Engineer: How does a binder grip a helical surface where small, greasy side chains lie beside lysines and arginines? The target is a PF06252 family protein.

Target sequence: MDKLHLGAVKRYHTLCSALRLTPEDREALLAPYGVTSSKDMETHDLVDLCGSLALELDKRTAGVSLDKLRKRVMAAIGAWLITEGRYSSVAIIKAIACRATGYRSFNKIPKERLRNLIGLFNNKSRDKAQAEQLKTLITTTTTNQLAN

Starting 93-residue minibinder: SFKEEVERILANPDPRIASGLLFKAYAQAGLDGDDDNVKLAKKALRKVFNETLDPGLYELLKSAFNLFVEVVLADDDDIDEEDEAFEERIRSQ

Folding the sequences together gives this model.
């Protein structure tokens, strides 16, 4: 699998996630190409499909400014840093976002990547909270058993 | 609802996790212009801070609120203008 094909597969999954497509929606997208997996699509077809999905995402987000998305990304990363016990600053947050997306400049990160960053860091914070709740439940159960 | 979410977060026994999730809720309410929810989230954050009395958490929250005042809650153009001006200066050199 060449670099272009791998990149297109990754972009396809990013776009599907950002559009919140169900498994049924994804099957419908691939059916005209006669495949059940994007990995089996010809590269030029996959690049074209990614272009179409990117246009659809732009339509759905026309009412949400790029500035507001950037502020939501910063809030999501900042929240995660608090759960990790780490200080936040504009420079730290922008560096984290750039490393996670592979862009050199925060202001060049496109909308589809910004939406996925929001989800990514919200999930990191939620996973941390769920792990701590589980640890607390285990500790409470063990303490109650020992007290008996 | 937003109130139910805040109450669920307050049930988390780890004050850093509760504070991080409440900070996100506060930020989202502020960006949505929902003044009632901003007040609700801010009150919850104060409760966590007052009950914890942890100086390390205070410094984390202070850094995050400073980020909000200057970066997240600023006018839509202020953050982009600073970044664009900085990048334009670098490019023009």
């Amino acid at each position: 699998m060449d670099k272009l094909h791998l990149g297109a597969v990754k972009r396809y999954h990013t776009l599907c996630s950002a559009l919140r497509l169900t498994p049924e929606d994804r099957e419908a997208l691939l059916a005209p190409y006669g495949v059940t997996s994007s990995k089996d699509m010809e590269t030029h077809d996959l690049v074209d499909l990614c272009g179409s999905l990117a246009l659809e995402l732009d339509k759905r987000t026309a009412g949400v400014s790029l500035d507001k998305l950037r502020k939501r990304v910063m809030a999501a990363i900042g929240a995660w840093l608090i759960t990790e016990g780490r200080y936040s600053s504009v420079a730290i947050i922008k560096a984290i976002a750039c490393r996670a997306t592979g862009y050199r400049s925060f202001n060049k990160i496109p909308k589809e990547r910004l939406r996925n960053l929001i989800g990514l860091f919200n999930n990191k914070s939620r996973d941390k909270a769920q792990a701590e709740q589980l640890k607390t439940l285990i500790t409470t159960t063990t303490t109650n058993q020992l007290a008996n | 609802s937003f109130k139910e979410e805040v109450e669920r977060i307050l049930a988390n026994p780890d004050p850093r996790i509760a504070s991080g999730l409440l900070f996100k809720a506060y930020a989202q309410a502020g960006l949505d212009g929902d003044d009632d929810n901003v007040k609700l989230a801010k009150k919850a954050l104060r409760k966590v801070f007052n009950e914890t009395l942890d100086p390390g958490l205070y410094e984390l929250l202070k850094s995050a609120f400073n980020l909000f005042v200057e970066v997240v809650l600023a006018d839509d153009d202020d953050i982009d203008e600073e970044d664009e001006a900085f990048e334009e200066r670098i490019r023009s050199q």

Analyst: It has to match both shape and charge. Every structure and binding outcome here is a computational estimate, and none has been measured. Binder helices 2 and 4 make most of the starting contacts. Each candidate swaps binder residues in the baseline, the best design so far.

Engineer: What does L31→E do in helix 2?

Analyst: Computed binding goes down sharply. L31 rests against target K71 and R72. Glutamate could complement their charge, but no reliable pose emerges to show such pairing.

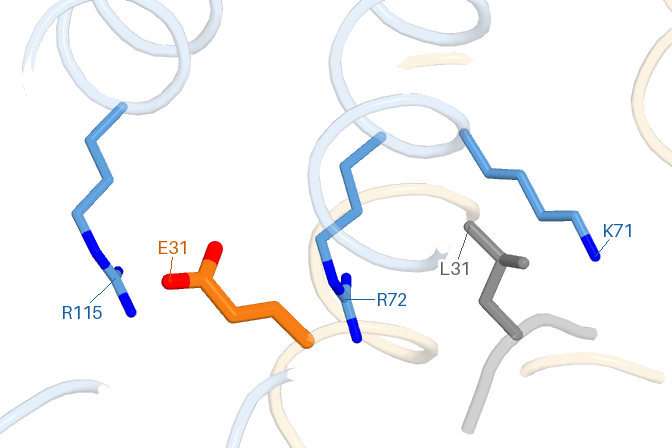
L31→E beside target K71, R72 and R115, with the old side chain gray, the new one orange and target residues blue. Only one of the repeated predictions is pictured each time, with dashes for its possible hydrogen bonds; only those that persist from model to model count as bonds in the text.

Engineer: And I17→L, in the same helix?

Analyst: It is expected to hurt. Isoleucine touches target K128, A129 and E132; leucine trades A129 for T83 as the pose shifts. Both are hydrophobic, so branching may matter.

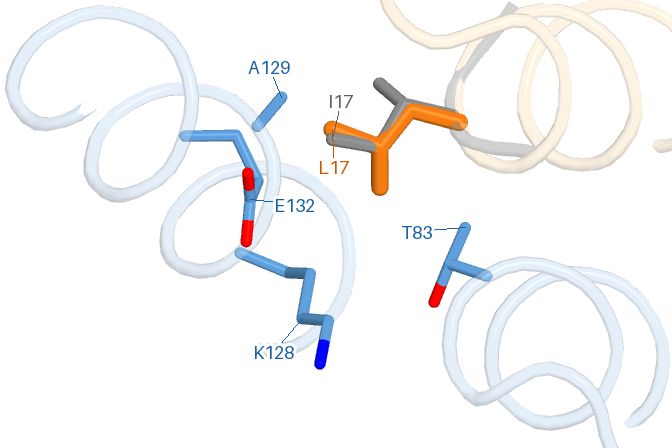
I17→L with target T83, K128, A129 and E132.

Engineer: What about G20→A, a turn along?

Analyst: Computed binding falls steeply. Glycine just grazes target A79, I82 and T83, while alanine presses on A79. Even a methyl group may hold the helices apart.

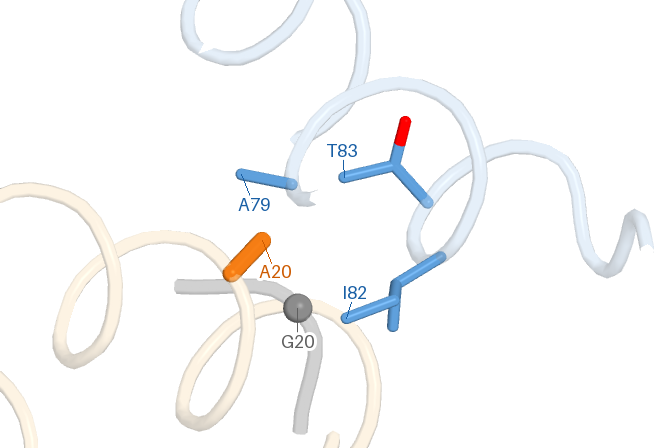
G20→A with target A79, I82 and T83.

Engineer: Suppose I17→V, F23→K, Q28→G and E84→D come together?

Analyst: They are expected to hurt badly, and the pose is uncertain. F23 covers target A75, G78, A79 and I82, a nonpolar patch that probably suits lysine poorly, though no swap is isolated.

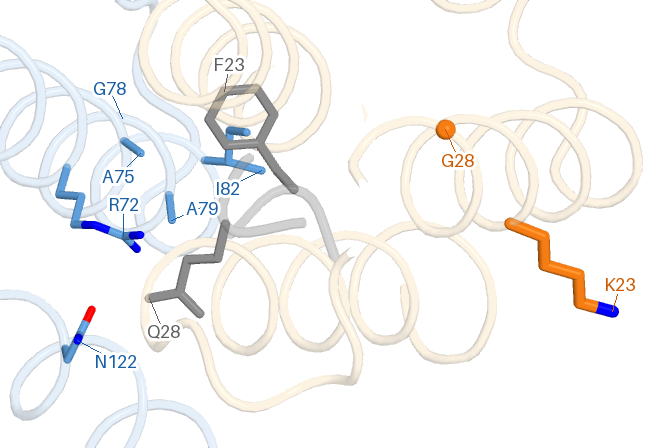
F23→K and Q28→G with target R72, A75, A79 and I82.

Engineer: How does E87→W fare in helix 5?

Analyst: Computed binding goes down. Neither side chain holds a target contact. The pose shifts, with binder R16 gaining hydrogen bonds while I17 loses target K128 and F23 loses target G78. These mixed changes give no clear cause.

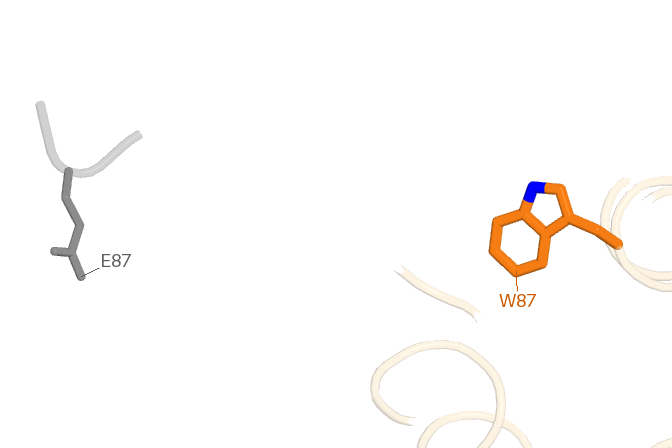
E87→W, with no target residue close enough to draw.

Engineer: And V72→Y in helix 4?

Analyst: That is expected to hurt. Valine brushes target K71, whereas tyrosine finds no lasting partner and the pose moves. The contacts explain little more.

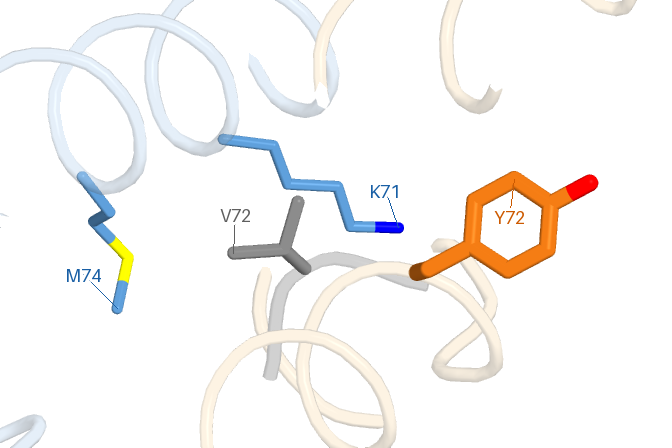
V72→Y with target K71 and M74.

Engineer: What of a candidate with P13→L, R16→V, L31→W and L60→Y?

Analyst: Computed binding drops a long way, with no dependable pose. In the baseline, P13 and R16 only skim the target, L31 meets target K71 and R72, and L60 meets target G85. The aromatics may crowd those spots, but the blame cannot be divided.

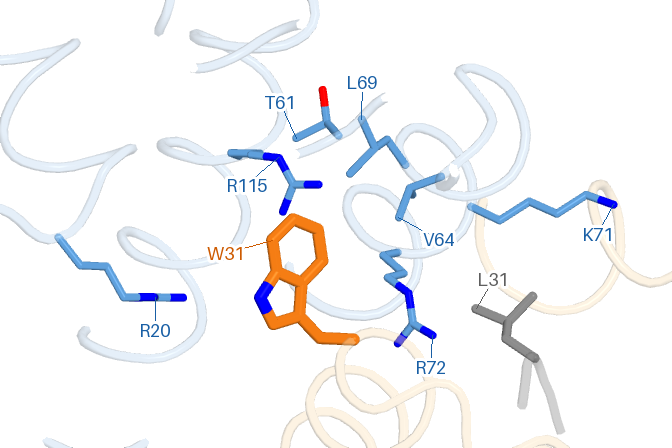
L31→W with target R20, K71, R72 and R115.

Engineer: And R16→I, E59→S, D76→K and D83→L?

Analyst: The set is expected to hurt. I16 contacts target T83, and the loop swap at 76 removes a like charge near target D67; binder positions 59 and 83 have no steady partners. However, the pose shifts and binder A74 loses its backbone hydrogen bond to target K71, perhaps outweighing any gain.

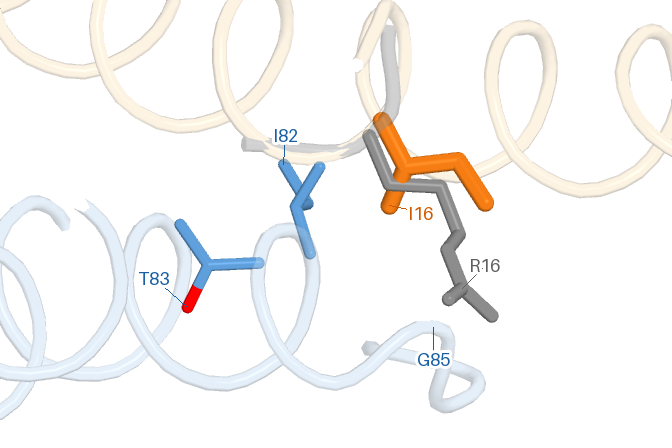
R16→I with target I82, T83 and G85.

Engineer: What happens with I17→L, K24→R, L31→E and A74→S?

Analyst: Computed binding goes up, and all four swaps enter the baseline. In a shifted pose, E31 forms salt bridges with target R20, R72 and R115, although binder D32 loses its bridge to R72. Where K24 touched target A79 and N122, R24 hydrogen-bonds to the N122 backbone and lies against target R126 despite their like charge. S74 hydrogen-bonds to target K71, L17 moves onto target T83, and binder R16 bonds to the backbone of target I82 and T83.

I17→L and L31→E each lower computed binding alone, so context matters. The new pose plausibly lets glutamate reach the arginine cluster, but no single swap earns the credit.

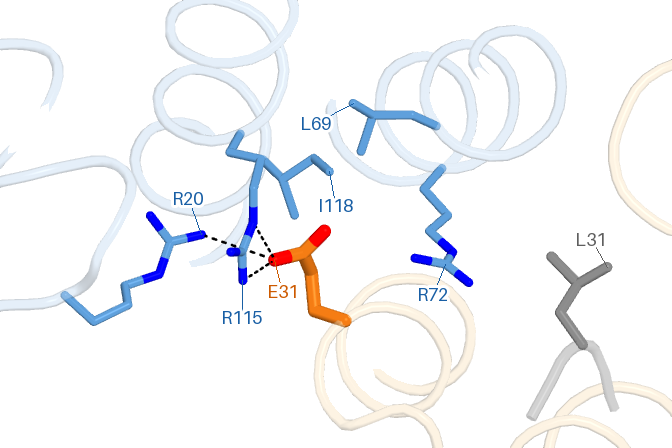
L31→E with target R20, R72, R115 and I118.

Engineer: From that baseline, what does L17→Q do?

Analyst: It sends computed binding far down. Leucine sits on target T83, while glutamine only grazes target E132 and Q133. Binder S63 also loses its hydrogen bond to the backbone of target S88. Nonpolar packing here may steady the wider interface.

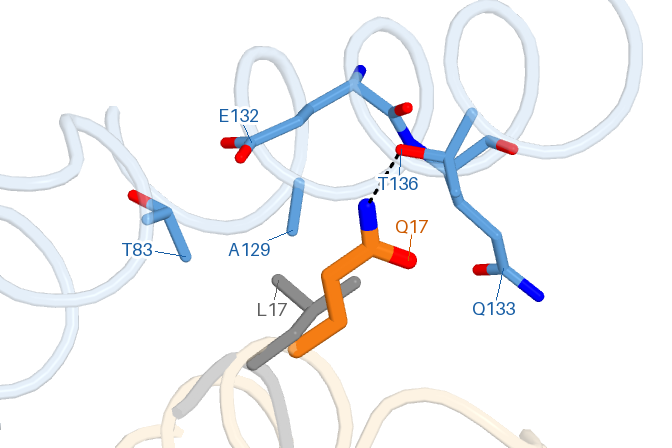
L17→Q with target T83, E132 and Q133.

Engineer: And V71→A in helix 4?

Analyst: It is expected to hurt greatly. Valine spans target K71, M74 and A75, but alanine reaches only M74, probably leaving the patch underfilled. Binder R16 also loses its hydrogen bonds to the target backbone.

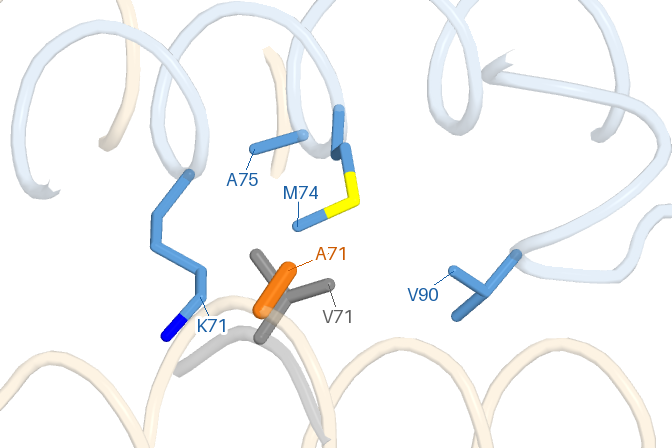
V71→A with target K71, M74, A75 and V90.

Engineer: How about G20→W?

Analyst: Computed binding plunges, and no credible pose remains. As with alanine, the likely trouble is lack of room against target A79, I82 and T83.

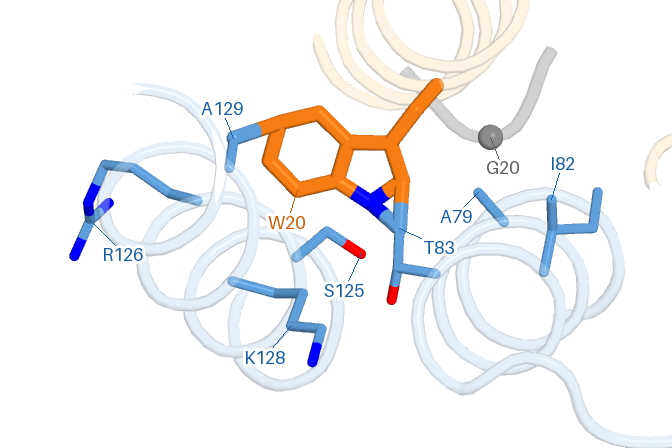
G20→W with target A79, I82, T83 and R126.

Engineer: What does R24→N change?

Analyst: Computed binding goes down heavily. Asparagine keeps the bond to the backbone of target N122 and adds another to that residue, but contacts target S125 instead of R126. Binder E31 and D75 lose their salt bridges to target R72 and K68, respectively. Arginine's reach may support those distant pairings.

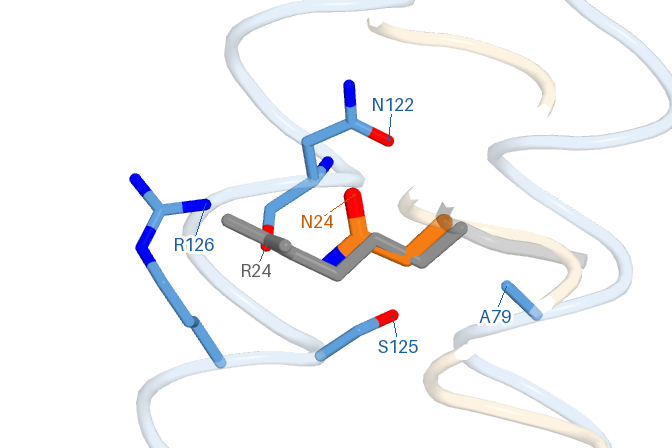
R24→N with target N122, S125 and R126.

Engineer: And G20→Y, F23→L, R24→F and V71→Y together?

Analyst: They are expected to hurt severely, leaving the pose unresolved. The swaps alter the nonpolar packing of F23 and V71, remove the hydrogen-bonding side chain of R24 and put a ring at position 20. Any of these could contribute.

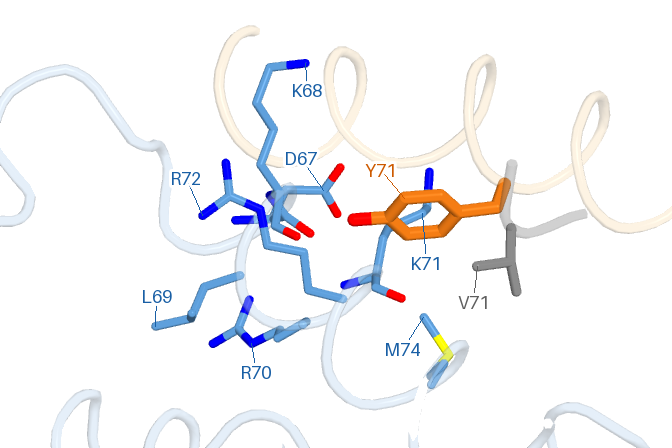
V71→Y with target K68, K71 and M74.

Engineer: What about A27→E in helix 2?

Analyst: Computed binding falls sharply, without a trustworthy pose. A27 nestles against target A76, where a longer, charged side chain probably lacks both space and water.

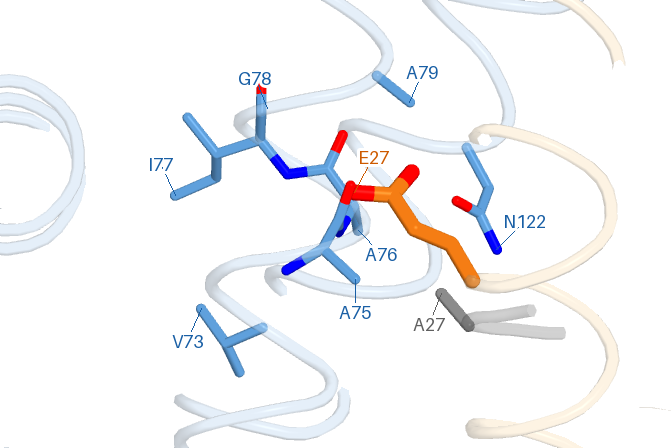
A27→E with target A75, A76 and A79.

Engineer: How do R16→E, G20→Y, R24→Q and S63→N fare?

Analyst: A large drop in binding is predicted, and no pose is convincing. Baseline R16, R24 and S63 all hydrogen-bond to the target backbone. Disturbing them may be costly, but tyrosine at position 20 could be enough by itself.

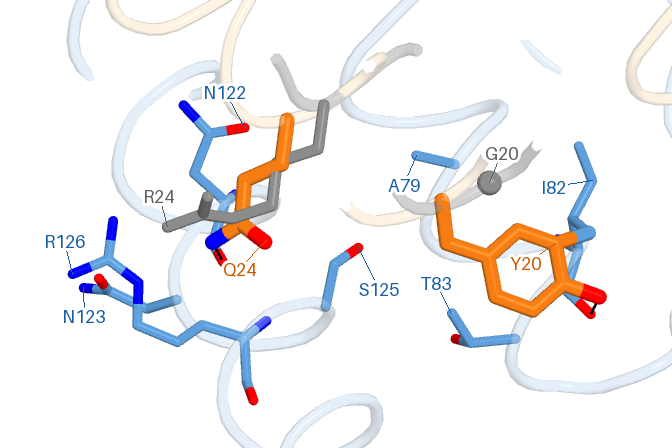
R24→Q and G20→Y with target A79, I82, N122 and R126.

Engineer: And L60→M in helix 4?

Analyst: It is expected to help, and joins the baseline. Leucine lightly touches target G85 and methionine has no stable contact, so the contacts do not explain the gain.

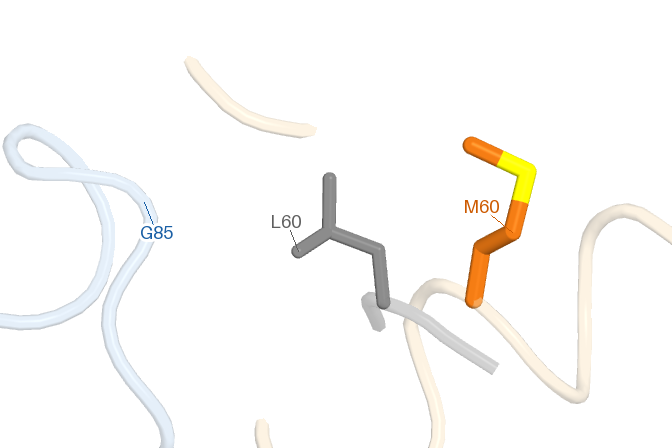
L60→M with target G85.

Engineer: What does S19→T do in helix 2?

Analyst: Computed binding goes up, and the swap is kept. Serine hardly reaches target I82, whereas threonine settles against it, probably through its extra methyl group. Binder E31 stops packing against target R72 but keeps the salt bridge.

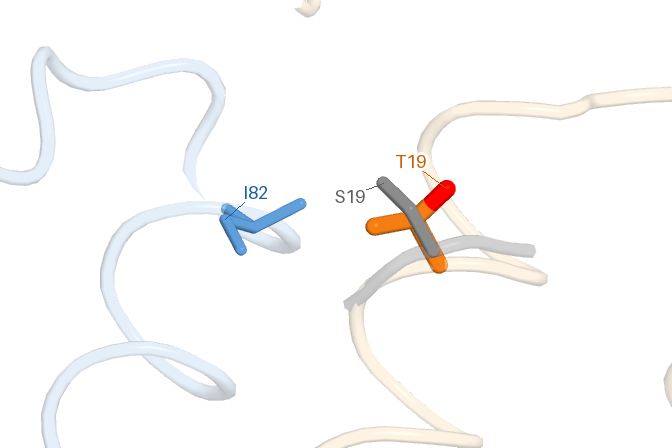
S19→T with target I82.

Engineer: Which design is best overall?

Analyst: This last one, with computed binding far above the start. It carries I17→L, S19→T, K24→R, L31→E, L60→M and A74→S.

Final sequence: SFKEEVERILANPDPRLATGLLFRAYAQAGEDGDDDNVKLAKKALRKVFNETLDPGLYEMLKSAFNLFVEVVLSDDDDIDEEDEAFEERIRSQ

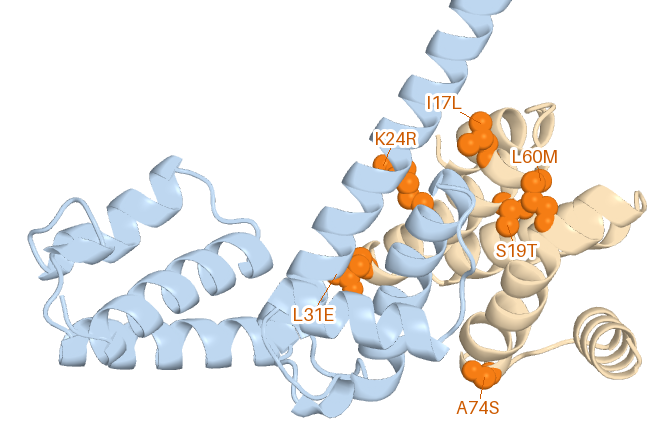
The final complex, with the target pale blue, the binder pale orange and side chains that differ from the start as orange spheres.

Engineer: So what does this target want from a binder?

Analyst: The predictions favor a close-fitting, largely nonpolar core on helices 2 and 4. Binder F23 covers target A75, A79 and I82, binder L17 and T19 meet target T83 and I82, and binder V71 fills the patch at target M74 and A75. Binder G20 and A27 are best left small.

Around that core, they favor hydrogen bonds from binder R16, R24 and S63 to the target backbone, and from binder S74 to target K71. Acidic side chains meet the basic edge: binder E31 pairs with target R72 and R115, and binder D75 with target K68. E31 is favored only alongside its companion swaps.

They argue against enlarging binder position 20, putting glutamate at 27 or glutamine at 17, and shortening the side chains at 24 or 71.